# A minibinder against a ThiS family protein

Target, a ThiS family protein from a Deltaproteobacteria bacterium: MTVKINLFYPHLQQFTNYQEQVEVNGATIGECLSDLAKRYPGIDKVIFDEQGKLISYVYVLINGKPHYPTDLSKPVNDGDEISIALLLAGG

Starting binder, 90 residues: SERRFGGMTVREVLDSLRSIEKLLKVMERAGAPDDSLGDLRDRLAEKIAEVEGSDDPEISKIAAKIDRKSTISELLVAVRELIEVLRKMA

The site spans the target's strand residues Y59, L61, A85 and L86, the loops around F8 and G64, and the tail from L87 to G91. Two binder helices and nearby loops cover it. All structures and binding effects here are computed predictions, not measurements.

Each design edits the parent sequence, the best so far. Target residues are labelled as such; all others are the binder's.

## Helix 1 and the connecting loop

The first design is S16->D/K22->H/V26->H/L44->M. Originally, S16 hydrogen-bonds to the backbone of target L86 and L88, K22 pairs with target E20, V26 contacts target F8 and L61, and L44 meets target L87. The combination sharply impairs predicted binding. No reliable pose emerges, though charge or polarity near hydrophobic surface is a plausible cause.

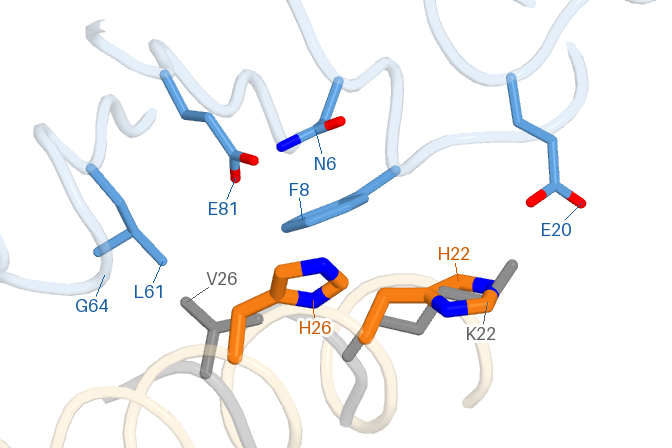
V26->H and K22->H near target F8, E20 and L61, with old side chains gray, new ones orange and target residues blue. Only one of the repeated predictions is pictured each time, with dashes for its possible hydrogen bonds; the description keeps to bonds found in a majority of the models.

S16->T/S36->D changes the same hydrogen-bonding serine and a loop serine resting on target P66. Following these edits, the binder is predicted to bind more weakly. T16 holds no stable contact and D36 only grazes the proline, so the lost backbone bonds may matter.

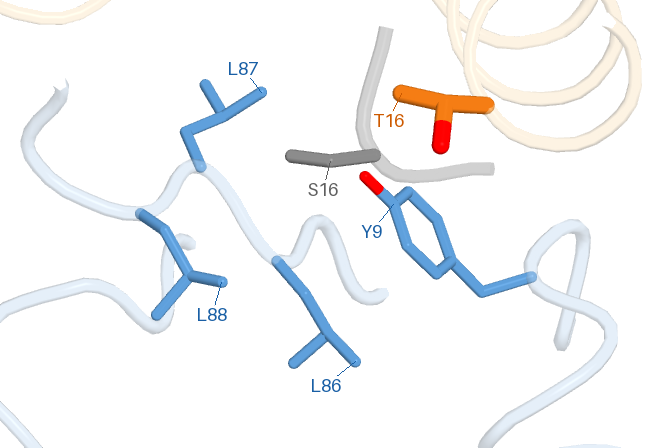
S16->T beside target L86, L87 and L88.

In A30->R/A32->T/S36->D/D39->S, the first three old residues lie against target G64, K65 and P66 respectively, and D39 hydrogen-bonds to target Y59. Once these edits are introduced, the modelled interaction strengthens, and this becomes the parent sequence. R30 forms a salt bridge with target E81, D36 forms another with target K65, T32 bonds to the backbone of target G64, and S39 keeps the tyrosine bond. Complementary polar groups probably suit this rim, although no single edit can take the credit.

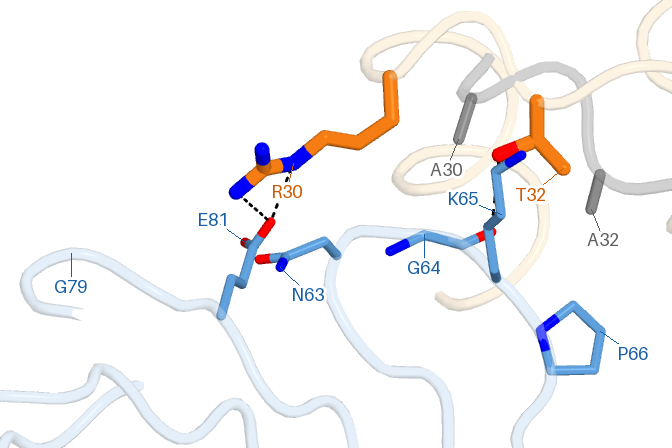
A30->R and A32->T near target G64, K65 and E81.

T32->A/L40->V removes that new bond to target G64 and shortens a helix 2 leucine that both packs and forms a backbone hydrogen bond with target Y59. Predicted affinity goes down steeply. A32 hardly reaches the glycine and V40 loses the tyrosine, suggesting that both are too short for their partners.

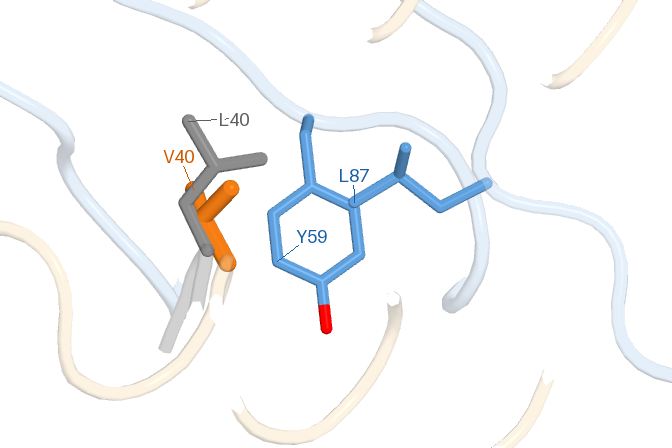
L40->V beside target Y59 and L87.

G7->N/S16->T alters a glycine brushing the target's tail and S16, which in this parent only skims target Y9 and L86 to L88. The pair is worth a look because it improves predicted binding, and both edits join the parent sequence. N7 stays peripheral, while T16 packs against target L87. Threonine's extra methyl may help now that there are no steady serine hydrogen bonds to lose, unlike in its earlier appearance.

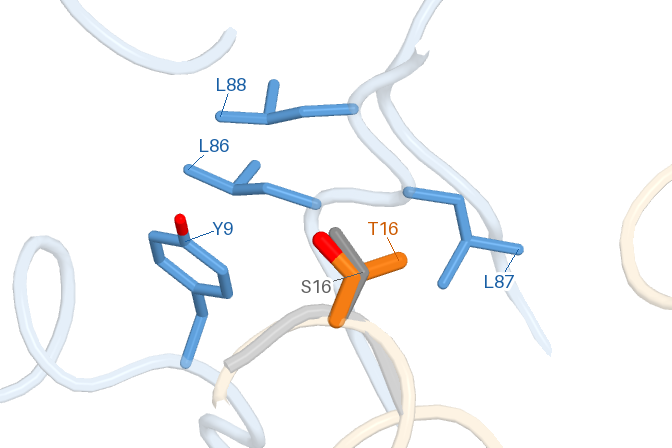
S16->T among target Y9, L86, L87 and L88.

## The hydrophobic face and its edges

Next comes S19->L/L23->F/R30->S/R43->V. S19 bonds to the backbone of target F8, and L23 nestles among target F8, Y59, L61, A85 and L87. R30 pairs with target E81, while R43 bonds to the backbone of target S56. The resulting binder is expected to bind much more weakly. L19, F23 and V43 all find packing partners, but all three polar links vanish, and the added bulk apparently cannot compensate.

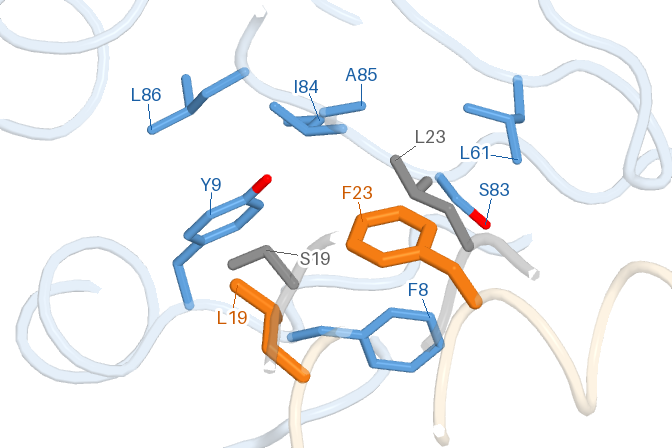
L23->F and S19->L against target F8, Y9, L61 and A85.

D15->I/S19->W/T32->E/L40->F replaces an aspartate lying on target Y9 and P10, along with the residues hydrogen-bonded to target F8, G64 and Y59. The computed interaction weakens greatly. W19 and F40 touch more of the target, but the three bonds disappear and I15 and E32 contribute little contact. The large rings may keep the binder from seating closely.

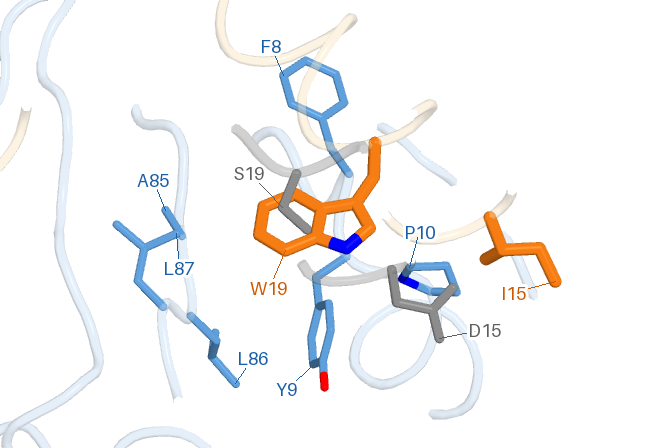
S19->W and D15->I near target F8, Y9 and P10.

E46->G/G53->L edits two helix 2 positions: E46 just brushes target A89, and G53 has no lasting contact. Predicted affinity stays about the same, and the parent is retained. Neither new residue engages the target, consistent with both lying outside the working interface.

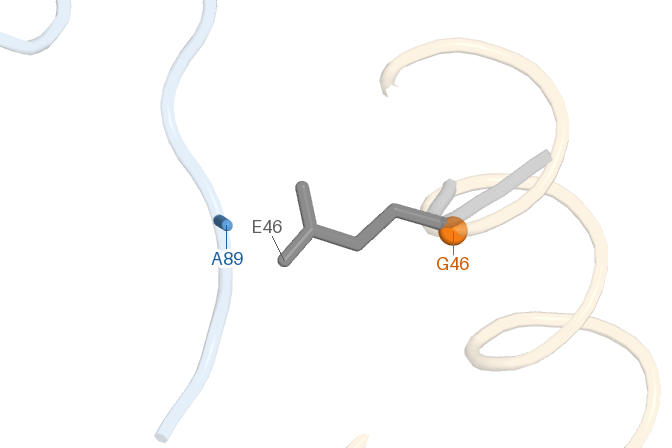
E46->G near target A89.

V26->I/L40->F enlarges the valine on target F8 and L61 and the leucine on target Y59. The pair impairs predicted binding. I26 keeps only target F8, while F40 spreads onto target L61, P66, A85 and L87 but loses the backbone bond. More packing partners do not seem to mean a better fit.

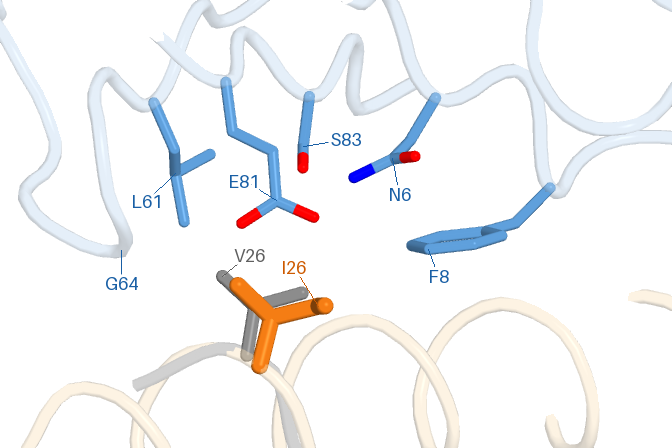
V26->I beside target F8 and L61.

N7->K/L23->V/L40->W/E50->A changes peripheral N7, the leucines on the target's hydrophobic face, and E50, which touches target A89 and bonds to the backbone of target G90. Following this, modelled binding is far weaker. V23 reaches only target L61, K7 and A50 have little or no contact, and W40 packs broadly while S39 and R43 lose their hydrogen bonds. A gap at 23 and crowding at 40 could both contribute.

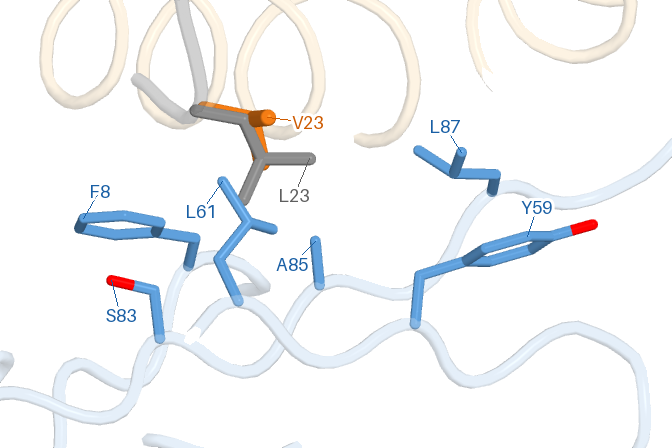
L23->V facing target F8, Y59, L61, A85 and L87.

## The target's tail and neighbouring contacts

K22->R/E50->S swaps the lysine that lies on target F8 and pairs with target E20, and shortens the glutamate at the tail. Once these edits are in, the predicted interaction weakens. R22 preserves the salt bridge, but S50 loses the tail, and the polar links from D36 and R43 also go. Serine's short reach is a possible cause, though the arginine cannot be cleared.

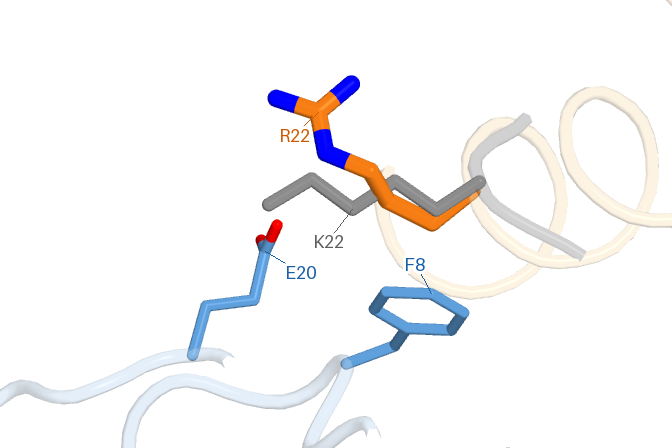
K22->R beside target F8 and E20.

In T16->K/M27->I/R29->F/E50->D, the parent's T16 touches target L87, M27 lies on target L61 and P66, R29 pairs with target E81, and E50 holds the tail. Predicted affinity falls sharply. The model finds no convincing pose, so crowding by K16 and loss of the R29 charge pair are only conjectures.

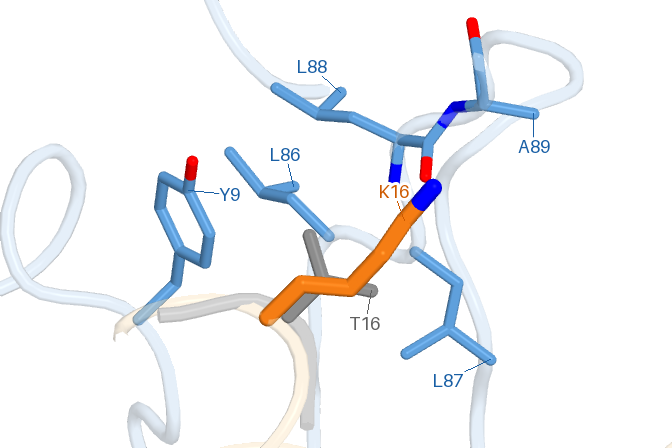
T16->K, laid onto the parent's pose, near target Y9 and L86 to A89.

T16->Y/I20->F/M27->Y/E50->A puts aromatic rings at two positions touching target L87 and one touching target L61 and P66, and again trims E50. The set severely impairs predicted binding. No dependable pose results; three rings may be more than this closely packed face can hold.

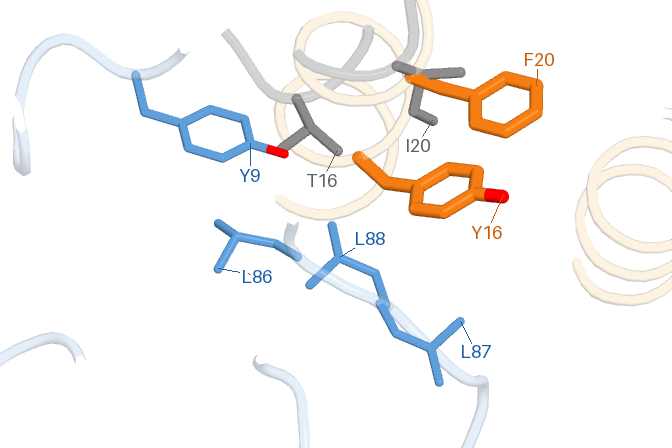
T16->Y and I20->F near target L86, L87 and L88.

F5->I/M8->F/L37->A/K47->I involves F5, with no stable contact, M8 on target L88 to G90, L37 grazing target Y59 and P66, and K47, bonded to the backbone of target L88. This binder is predicted to bind about as strongly as before, and the parent stays. The new phenylalanine at 8 still covers target L88 and A89, while the other three make no steady contact. D36 and E50 also lose their polar links, so these outer bonds appear dispensable in some settings.

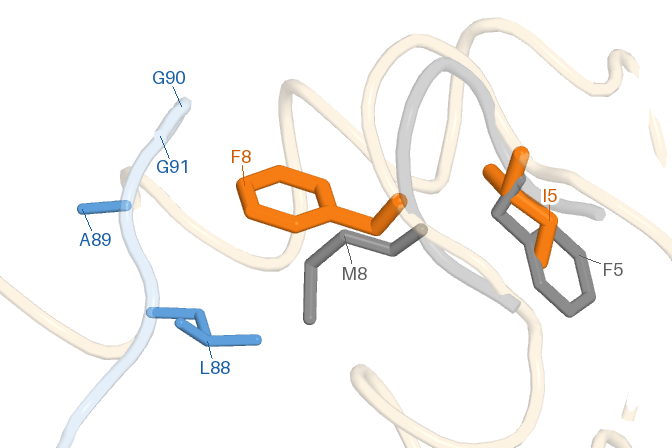
M8->F and F5->I by target L88 to G91.

## Helix 1 across the strand face

T16->Y/S19->L enlarges the small residues contacting target L87 and the backbone of target F8. With these edits, the modelled interaction weakens drastically. Y16 still meets target L87 and L19 packs on target F8 and Y9, but the hydrogen bond is gone, and M8, D15 and I20 each lose a contact. The extra bulk probably props the helix away.

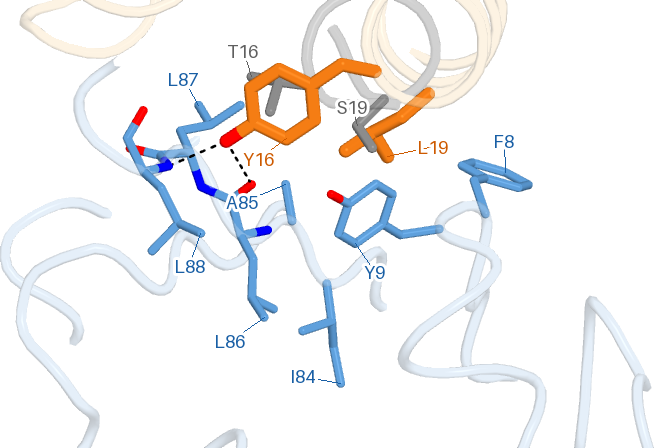
S19->L and T16->Y near target F8, Y9 and L87.

D15->N/T16->S/L23->A/D36->R changes the contacts with target Y9 and P10, target L87, the hydrophobic face and target K65, respectively. Predicted affinity goes down by a wide margin. N15 keeps its partners and S16 regains its original backbone bonds, but A23 touches only target L61 and R36 loses the salt bridge. A hollow at the centre and a positive charge near the target's lysine are likely liabilities.

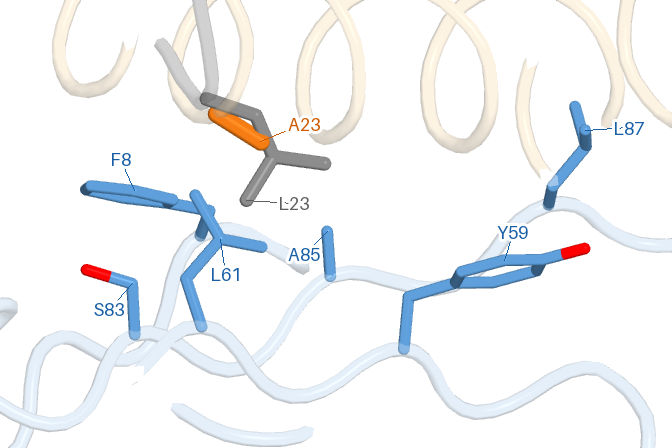
L23->A opposite target F8, Y59, L61, A85 and L87.

M8->Y/D15->N/V26->L/E50->Q alters two residues on the target's tail, the aspartate on target Y9 and P10, and the valine on target F8 and L61. Together they impair predicted binding. Y8 adds a bond to the backbone of target A89 and N15 keeps its contacts, but L26 and Q50 touch only loosely, and R29 loses its salt bridge. Leucine may fit the valine's niche poorly.

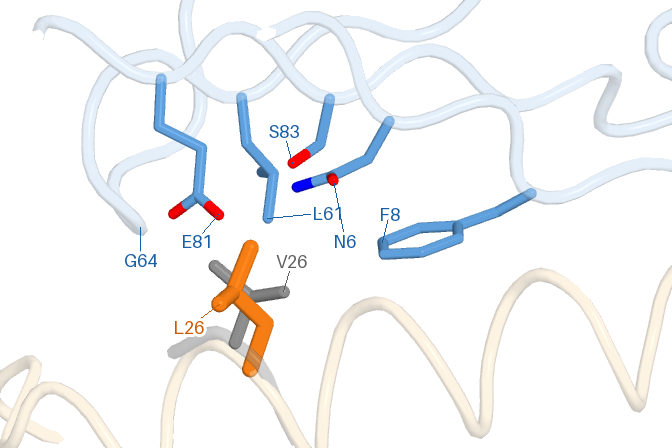
V26->L near target F8, L61 and E81.

S19->I/R29->I removes the hydrogen bond to target F8 and one salt bridge to target E81. Following these edits, computed binding is much weaker. I19 rests on target Y9 and L87, while I29 has no regular partner. Every larger hydrophobic residue tried at 19 accompanies a large loss, which points to a need for a small hydrogen-bonding group.

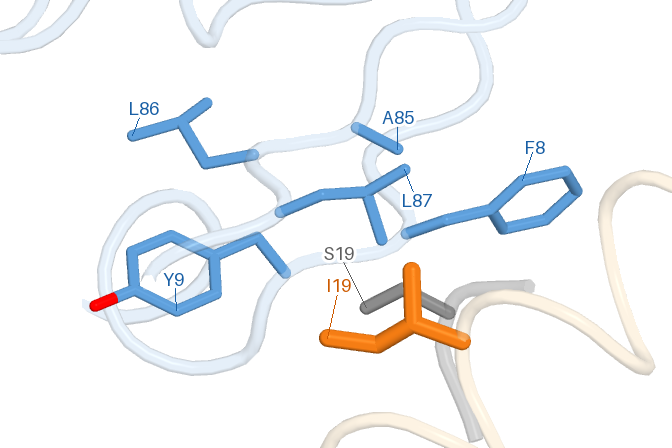
S19->I among target F8, Y9 and L87.

V26->S/G38->V changes the valine on target F8 and L61 and a loop glycine skimming target Y59 and P66. Once the pair is introduced, the predicted interaction weakens greatly. S26 loses target L61, V38 makes no stable contact, and the D36 salt bridge breaks. Lost hydrophobic cover or strain in the loop could be responsible.

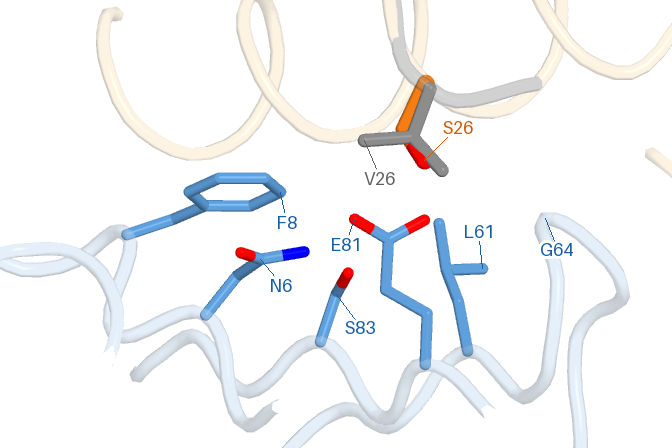
V26->S beside target F8 and L61.

## The whole interface

The best design carries G7->N/S16->T/A30->R/A32->T/S36->D/D39->S, and its interface is modelled with confidence.

Final sequence: SERRFGNMTVREVLDTLRSIEKLLKVMERRGTPDDDLGSLRDRLAEKIAEVEGSDDPEISKIAAKIDRKSTISELLVAVRELIEVLRKMA

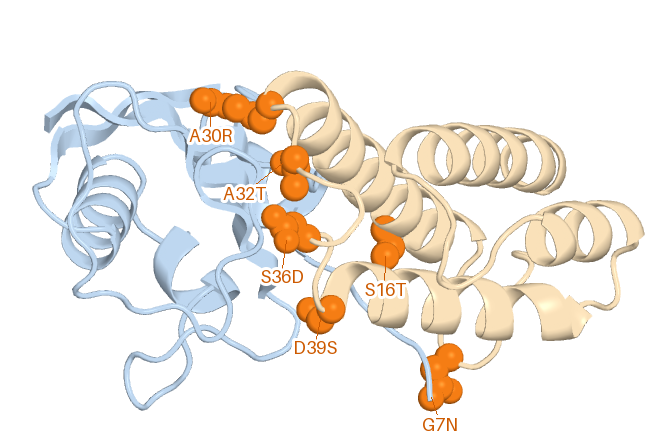
The final complex, with the target pale blue, the binder pale orange and side chains that differ from the start as orange spheres.

The predictions favor medium-sized hydrophobic side chains over target F8, Y59, L61, A85 and L87: I20, L23, V26, M27 and L40. Designs that enlarge or shrink these all fare worse, although other edits always accompany the change. Where helix 1 runs close to the target, they favor small hydroxyl-bearing residues, with T16 against target L87 and S19 bonded to the backbone of target F8.

Around the rim, they favor matching polar partners: K22 for target E20, R29 and R30 for target E81, D36 for target K65, and hydrogen bonds from T32, S39 and R43. M8 and E50 hold the tail; glutamate is preferred at 50, though its contacts are not always needed. Positions 5, 37, 46, 47 and 53 appear tolerant. The changes to avoid are bulk at 16 and 19, aromatic rings or shorter side chains at 23 and 40, and trading the rim's polar links for hydrophobic contact.